Student: What is the target, and where does the binder sit?

Tutor: It is an antitoxin SocA-like Panacea domain-containing protein from Ligilactobacillus salivarius. Our nanobody covers a site of helices and loops with aromatic, aliphatic and charged side chains. All structures and binding changes here are computed predictions, not observations.

Student: The target sequence is: MMEKFELQSPMAVANFIIGVAKKEDKPVTNLKLQKVLFFLQGYCLSEYDTPLINGNFSKWRYGPVEEEVYGDFKYYGPAPIENKSIYFNKEKIEFYSEEVNLPNEFKKILQEVISKMLDVETWELVNLTHYHSSWKDYKEQVLAQIVIHYTNEEIAACFNDCRLKLGV

The starting nanobody is: QVQLVESGGGLVRPGGSLRLSCAASGSTSSIDDMGWYRQAPGKQRELVARISSSGSTFYADSVKGRFTISRDNAKNAVYLQMNSLKPEDTAVYYCNAGLKGDIGYHYWGQGTQVTVSS

This is the structural model for those sequences.
């Protein structure tokens, strides 16, 4: 029986997804990464009644965005992300990356879920979020660039309504 | 709508230099980041360099120290100074522009050919 897991930084989870994408040769853009982050949060909320990611998802023109992760990978533009986000620690004079701190069995579960989500076409992931009331009901405000975040209830509901199409 | 036009490509010997230019026109007030990408025959398009509206720059590892991206916000233009060119830099070079608050990044130029050959 798995213990309750701790919240992970958005960047740690993003780096984990990028690692799965590289291992499986399933290139991921920043746009696709955002959708996979969002649906992975929904998976954890639905299956474990517990968020995975210690961050917020904003309602943007192309669906949910975690703004810290967006910022760290925006320099790829529309190109696939090639490397994890790496920081420099001036005190230790070394590079580091944020990594998830999760039990190995739970990582295996998440890897399988991520792998399924990576098989869904990017624009299908965008459409799944656009057709759900959690985004659709706010469309005019989103297009007016009013800042609106998803609630955990909205994230879980969107995931549950889309899980058959996600293959999870 | 935004239109991007590249110029400055050509044929150059190894070790040579070229300067690429990209001019934006149309609804340019919404432009955020701009950058250069390249595609060699049979390969996927890859990032070369990108620059934010505030001047922060990013470079692919393969071009660091040899290429310099710069930007003129008043002219809505981005430039790529390419020094110490190698045969592996041979590709079509594309300009790209992103929009403020939009992850789409869908404005591309038509490309300019760079060929590095003896």
């Amino acid at each position: 029986m798995m213990e309750k897991f701790e919240l992970q930084s958005p960047m740690a989870v993003a780096n984990f997804i990028i690692g799965v994408a590289k291992k499986e040769d399933k290139p991921v853009t920043n746009l696709k990464l955002q959708k996979v982050l969002f649906f992975l949060q929904g998976y954890c909320l639905s299956e474990y009644d517990t968020p995975l990611i210690n961050g917020n998802f904003s309602k943007w023109r192309y669906g949910p965005v975690e703004e810290e992760v967006y910022g760290d990978f925006k320099y790829y533009g529309p190109a696939p992300i090639e490397n994890k986000s790496i920081y420099f620690n001036k005190e230790k004079i070394e590079f580091y990356s944020e990594e998830v701190n999760l039990p190995n069995e739970f990582k295996k579960i998440l890897q399988e879920v991520i792998s399924k989500m990576l098989d869904v076409e990017t624009w299908e992931l965008v459409n799944l979020t656009h057709y759900h009331s959690s985004w659709k009901d706010y469309k005019e405000q989103v297009l007016a660039q009013i800042v609106i975040h998803y609630t955990n209830e909205e994230i879980a509901a969107c995931f549950n309504d889309c899980r058959l199409k996600l293959g999870v | 709508q935004v239109q991007l036009v590249e110029s400055g490509g050509g044929l150059v010997r190894p070790g040579g230099s070229l300067r690429l230019s990209c001019a934006a026109s149309g609804s340019t007030s919404s432009i955020d980041d701009m950058g250069w990408y390249r595609q060699a025959p049979g390969k996927q398009r890859e990032l070369v360099a990108r620059i934010s509206s505030s001047g922060s720059t990013f470079y692919a590892d393969s071009v660091k120290g040899r290429f310099t991206i710069s930007r003129d916000n008043a002219k809505n233009a981005v430039y790529l100074q390419m020094n110490s060119l190698k045969p592996e830099d041979t590709a079509v070079y594309y300009c790209n522009a992103g929009l403020k608050g939009d992850i789409g990044y869908h404005y591309w130029g038509q490309g300019t050919q760079v060929t590095v050959s003896s």

Tutor: Numbering is sequential along each chain. Replaced residues belong to the binder, and their partners to the target. Each step is compared with the parent, the best design so far.

Student: We begin in CDR3, with tyrosine in place of Gly101, glutamate in place of Asp102 and tyrosine in place of His106. Gly101 grazes Trp60, Asp102 meets Arg61 and Tyr62, and His106 brushes Tyr62. What happens?

Tutor: This is superior by the score and becomes the parent. Tyr101 packs against Trp60 and Gln145, with a backbone hydrogen bond to Arg61. Glu102 forms a salt bridge with Arg61. Tyr106 rests on Gly77 and Pro78, hydrogen-bonding to Gly77's backbone. The rings probably fill unused space, though credit is shared.

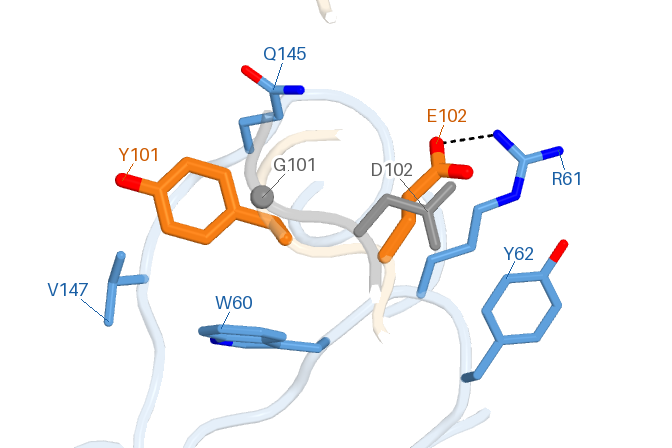
Glu102 and Tyr101 by Trp60, Arg61 and Gln145, with old side chains gray, new ones orange and target residues blue. Dashes in these pictures mark polar contacts in a single prediction; the description keeps to bonds found in a majority of the models.

Student: What about arginine in place of Ser53, proline in place of Ile103 and histidine in place of Tyr106? Ser53 has no steady partner, Ile103 touches Asn30, Leu31, Trp60 and Tyr70, and Tyr106 holds Gly77 and Pro78.

Tutor: It is far inferior by the score, with no reliable placement. Proline may distort CDR3.

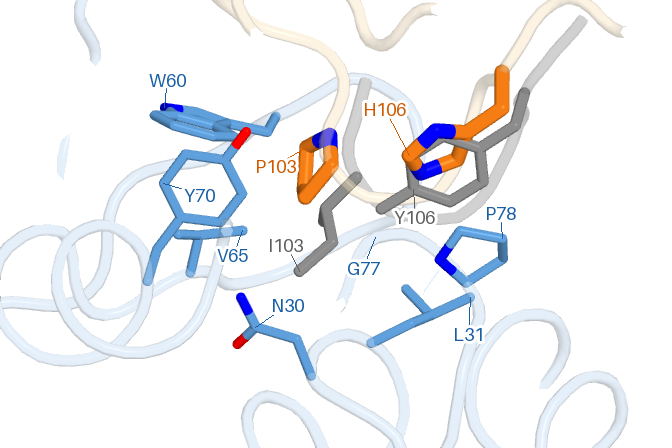
Pro103 and His106 with Leu31, Trp60 and Pro78.

Student: And lysine in place of Arg50, leucine in place of Ile103 and tyrosine in place of Gly104? Arg50, in CDR2, lies against Tyr75 and Gly77; Gly104 skims Leu31.

Tutor: Far inferior, and the pose is uncertain. Position 104 may lack room for a ring.

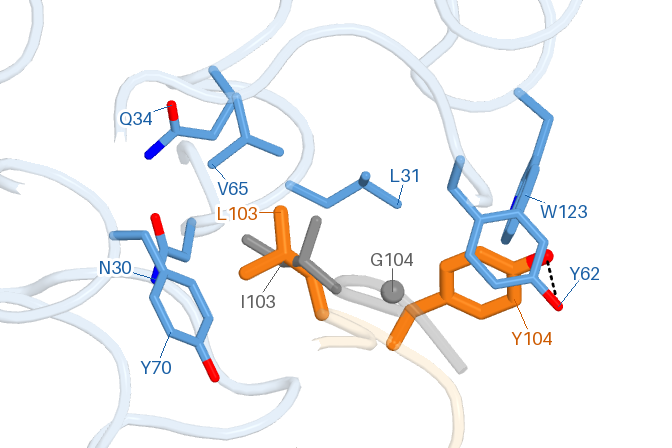
Leu103 and Tyr104 with Leu31, Tyr62 and Trp123.

Student: Suppose we take glycine in place of Ser54, leucine in place of Ile103 and lysine in place of Tyr105? Ser54 lacks stable contacts, and Tyr105 touches Tyr62.

Tutor: The score rates this superior, so all three carry forward. Leu103 keeps isoleucine's partners and adds Gln34 and Val65, Lys105 still meets Tyr62, and Gly54 stays free. Leucine's branching may fit this largely hydrophobic pocket better, which shifts suspicion in the previous step toward Lys50 or Tyr104.

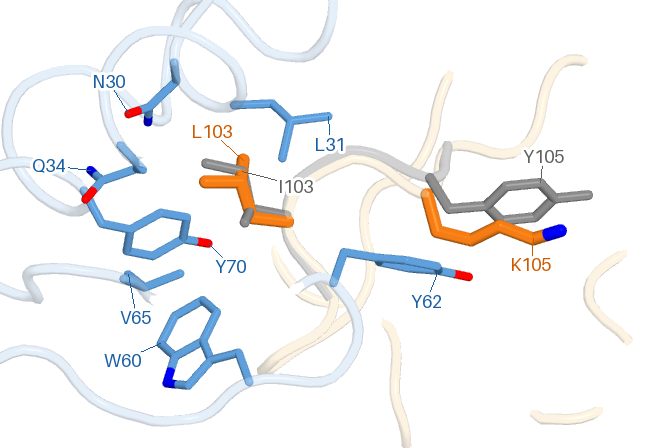
Leu103 and Lys105 with Gln34, Tyr62 and Val65.

Student: Next is lysine in place of Arg50, proline in place of Glu102 and isoleucine in place of Leu103. Glu102 lies against Arg61 and Tyr62.

Tutor: The result is far inferior, without a dependable pose. Lysine lacks arginine's flat guanidinium group, which may matter against Tyr75.

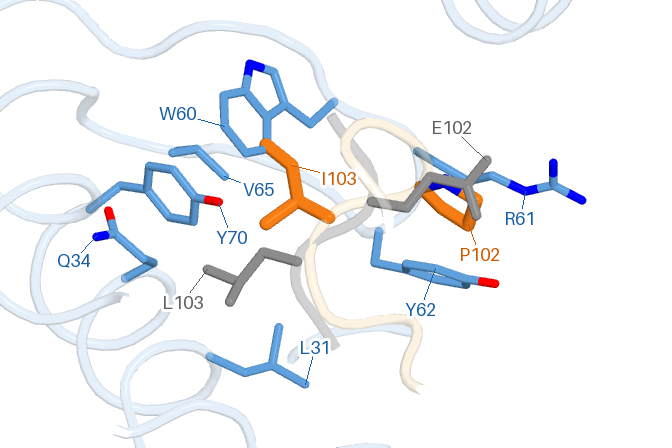
Ile103 and Pro102, overlaid on the parent's pose, with Trp60 and Arg61.

Student: How about aspartate in place of Glu102, isoleucine in place of Leu103 and aspartate in place of Tyr106, our contact with Gly77 and Pro78?

Tutor: Far inferior by the score, with no trustworthy placement. The starting design already had Asp102 and Ile103, so I suspect the small, charged Asp106.

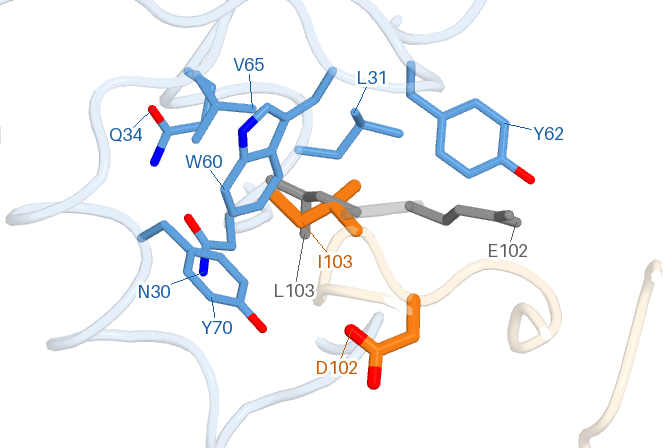
Ile103 and Asp102 with Leu31, Trp60 and Tyr62.

Student: Then tyrosine in place of Phe58, aspartate in place of Glu102 and glutamine in place of Leu103? Phe58, in CDR2, leans on Tyr75.

Tutor: That is far inferior. Tyr58 keeps Tyr75 and Asp102 forms a salt bridge with Arg61, but Gln103 retains only Trp60 and Tyr70. Binder Asp32 also loses its hydrogen bond to Tyr70. A polar amide probably suits the pocket poorly.

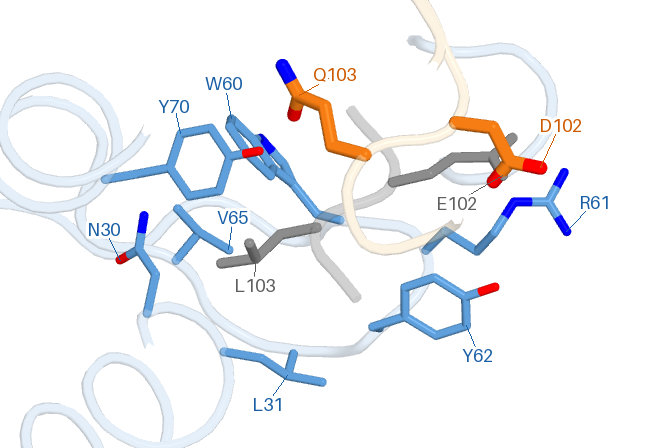
Gln103 and Asp102 with Trp60, Arg61 and Tyr70.

Student: Consider methionine in place of Asp32, valine in place of Tyr101 and asparagine in place of Leu103. Asp32, in CDR1, pairs with Lys74 and Tyr70; Tyr101 covers Trp60 and Gln145.

Tutor: By the score it is far inferior, and its position is unresolved. Losing a charge pair and hydrophobic bulk together may explain it.

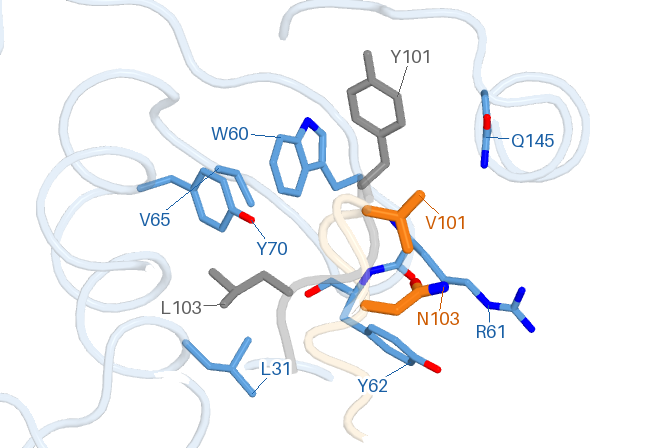
Asn103 and Val101, overlaid on the parent's pose, with Trp60 and Gln145.

Student: What of methionine in place of Phe58, glutamine in place of Leu103 and arginine in place of Tyr106, changing our contacts with Tyr75, the pocket and Pro78?

Tutor: This too is far inferior, with no convincing pose. Flexible chains may substitute poorly for the two rings.

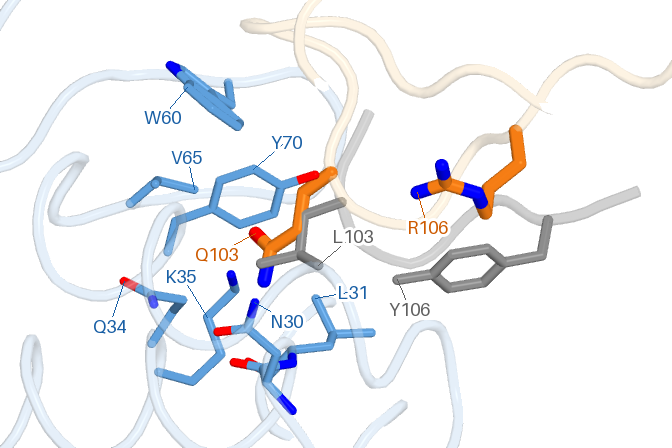
Gln103 and Arg106, with target Leu31, Trp60 and Tyr70.

Student: And serine in place of Asp32, glutamine in place of Glu102 and arginine in place of Leu103? The two acids sit beside Lys74 and Arg61.

Tutor: It comes out far inferior and cannot be placed reliably. Removing both acids and adding a positive charge probably works against those basic neighbors.

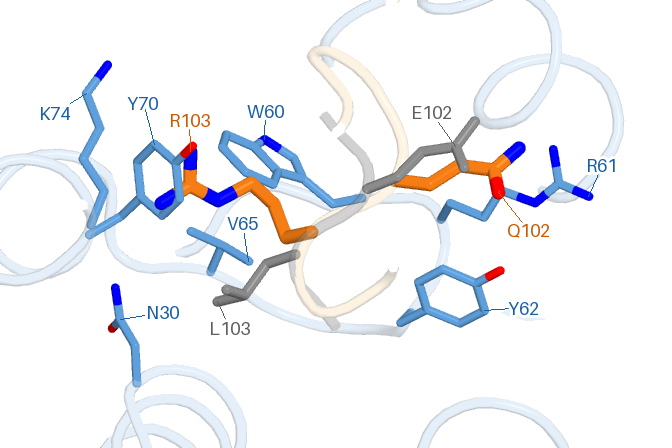
Arg103 and Gln102, overlaid on the parent's pose, with Arg61 and Lys74.

Student: Now proline in place of Leu99, isoleucine in place of Leu103 and tyrosine in place of Lys105? Leu99 has no lasting contact, and Lys105 touches Tyr62.

Tutor: It is inferior by the score. Pro99 stays free and Tyr105 keeps Tyr62, but Ile103 misses Gln34 and Val65. Binder Tyr101 loses Gln145 and its bond to Arg61. This fits a preference for leucine, although proline may also shift the loop.

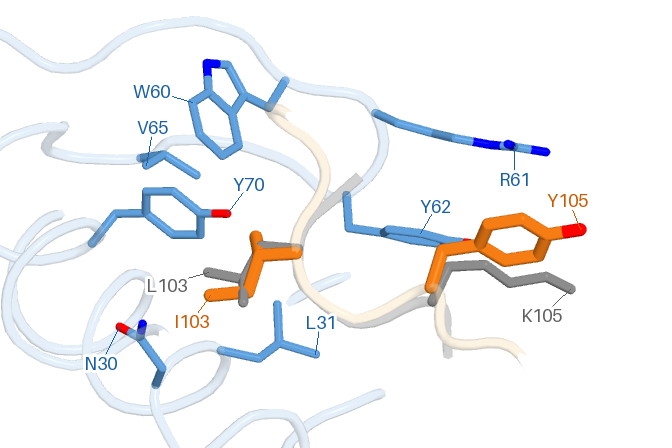
Ile103 and Tyr105 with Trp60, Tyr62 and Val65.

Student: What follows from leucine in place of Arg50, valine in place of Phe58 and alanine in place of Gly104? The first two share Tyr75; the glycine grazes Leu31 and Trp123.

Tutor: A far inferior design with an uncertain pose. Smaller side chains may leave Tyr75 poorly covered.

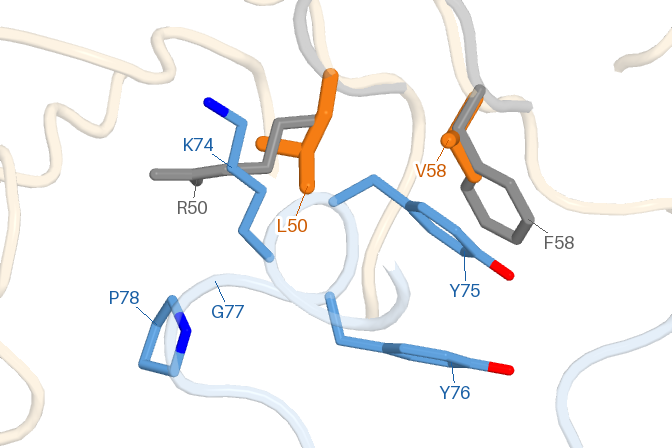
Leu50 and Val58, overlaid on the parent's pose, with Tyr75 and Gly77.

Student: Take asparagine in place of Asp32, tyrosine in place of Arg50 and histidine in place of Tyr106, along the stretch from Lys74 to Pro78.

Tutor: The score puts it far inferior. Asn32 keeps the Tyr70 hydrogen bond but loses the Lys74 salt bridge. Tyr50 touches Lys74 and Tyr75, leaving Gly77. His106 still packs but loses the bond to Gly77. Packing apparently cannot make up for those polar links.

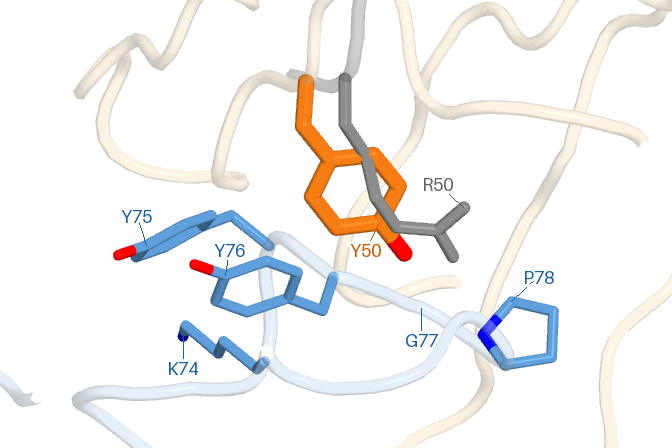
Tyr50 with Lys74, Tyr75 and Gly77.

Student: How about glutamate in place of Asp33, methionine in place of Tyr101 and phenylalanine in place of Lys105? They contact Lys74, Trp60 with Gln145, and Tyr62, respectively.

Tutor: It is about level by the score, so the parent stays. Those contacts all survive, including the salt bridge. The backbone bond to Arg61 and binder Asp32's bond to Tyr70 go, while binder Lys100 gains one to Gln145, perhaps compensating.

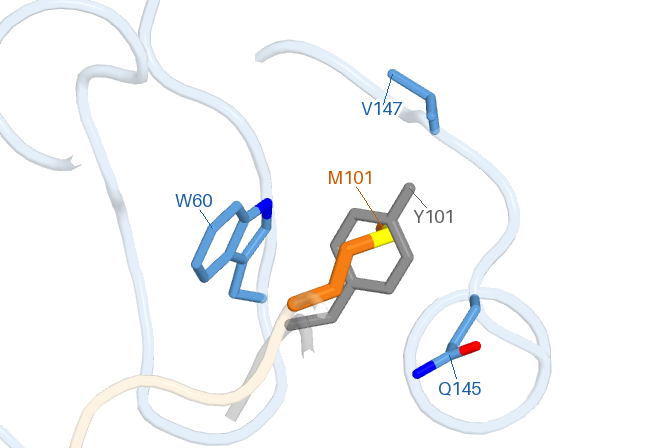
Met101 with Trp60, Gln145 and Val147.

Student: And lysine in place of Arg50, tryptophan in place of Tyr101 and phenylalanine in place of Leu103, at Tyr75, Trp60 and the pocket?

Tutor: Far inferior, with no credible placement. The larger rings may crowd Trp60, but Lys50 is again a suspect.

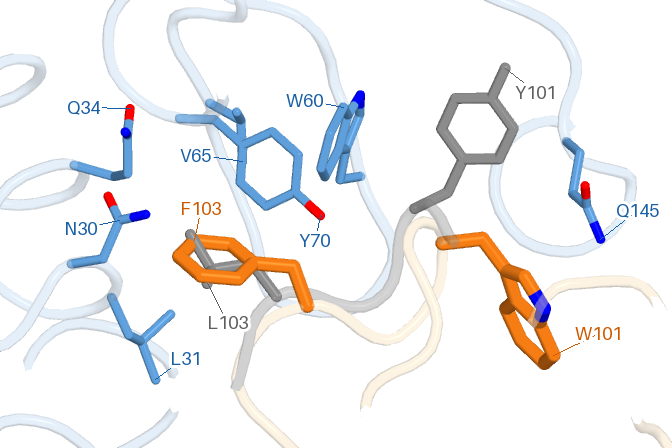
Phe103 and Trp101 with Trp60, Tyr70 and Gln145.

Student: What about tyrosine in place of Phe58, leucine in place of Asn96 and arginine in place of Tyr106? Phe58 meets Tyr75, and the other two touch Pro78.

Tutor: It is far inferior by the score, its pose doubtful. Disturbing both partners of Pro78 may be responsible.

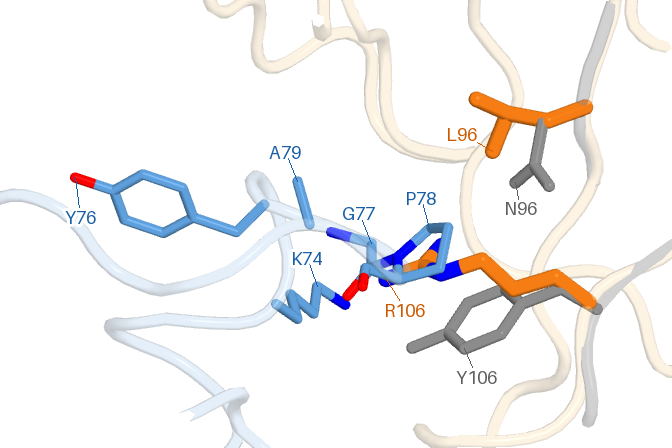
Arg106 and Leu96, overlaid on the parent's pose, with Gly77 and Pro78.

Student: Then threonine in place of Ser30, leucine in place of Ile31 and glycine in place of Ser56? These CDR1 and CDR2 residues have no steady partners.

Tutor: This is superior by the score and becomes the parent. Thr30 brushes Gln145, Gly56 brushes Tyr75, and binder Leu31 stays free. Binder Asp32 adds packing on Lys74, and Lys100 on Trp60, while contacts with Pro78, Tyr62 and Val65 are lost elsewhere. The contacts don't clearly explain the gain.

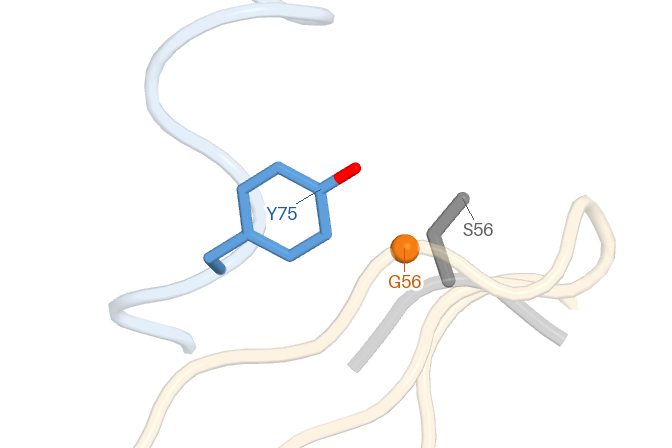
Gly56 with Tyr75.

Student: And glycine in place of Thr30, tyrosine in place of Lys105 and asparagine in place of Tyr106? They touch Gln145 lightly, Tyr62, and Gly77 with Pro78.

Tutor: That is inferior by the score. Gly30 loses contact and Tyr105 keeps Tyr62. Asn106 holds only Pro78, probably too short to bond with Gly77.

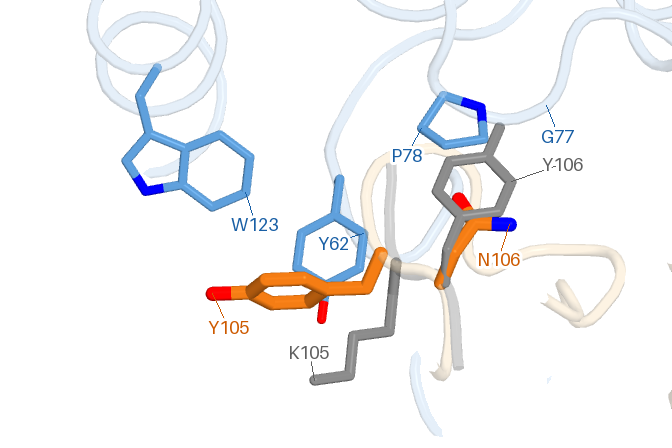
Asn106 and Tyr105 with Tyr62, Gly77 and Pro78.

Student: Which design is best overall?

Tutor: The one that adds Thr30, Leu31 and Gly56 to the earlier Gly54, Tyr101, Glu102, Leu103, Lys105 and Tyr106. It is far superior to the start by the score, with a confidently predicted interface: QVQLVESGGGLVRPGGSLRLSCAASGSTSTLDDMGWYRQAPGKQRELVARISSGGGTFYADSVKGRFTISRDNAKNAVYLQMNSLKPEDTAVYYCNAGLKYELGKYYWGQGTQVTVSS

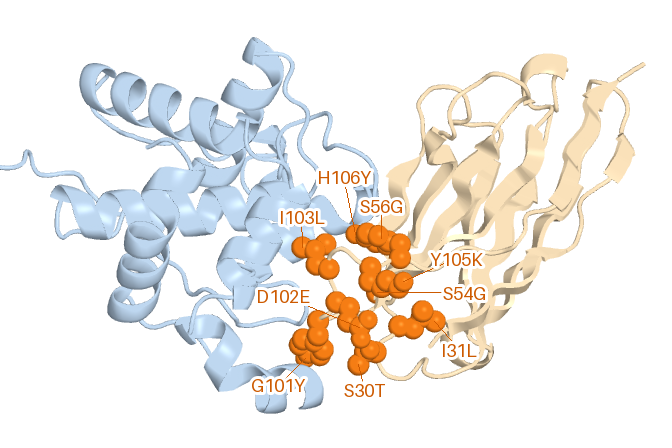
The final complex, target pale blue and binder pale orange, with changed side chains as orange spheres.

Student: So what does this target want?

Tutor: The predictions favor leucine at binder position 103, between target Leu31, Trp60 and Tyr70, and tyrosine at 106 against Gly77 and Pro78. They favor tyrosine or perhaps methionine at 101 over Trp60, acids at 32 and 102 beside Lys74 and Arg61, and Arg50 with Phe58 around Tyr75. Framework Tyr37 and Trp108 add packing on Pro78. They disfavor polar or aromatic residues at 103, proline in CDR3, and replacing Asp32, Arg50, Gly104 or Tyr106. Since replacements always come in groups, each preference is an inference.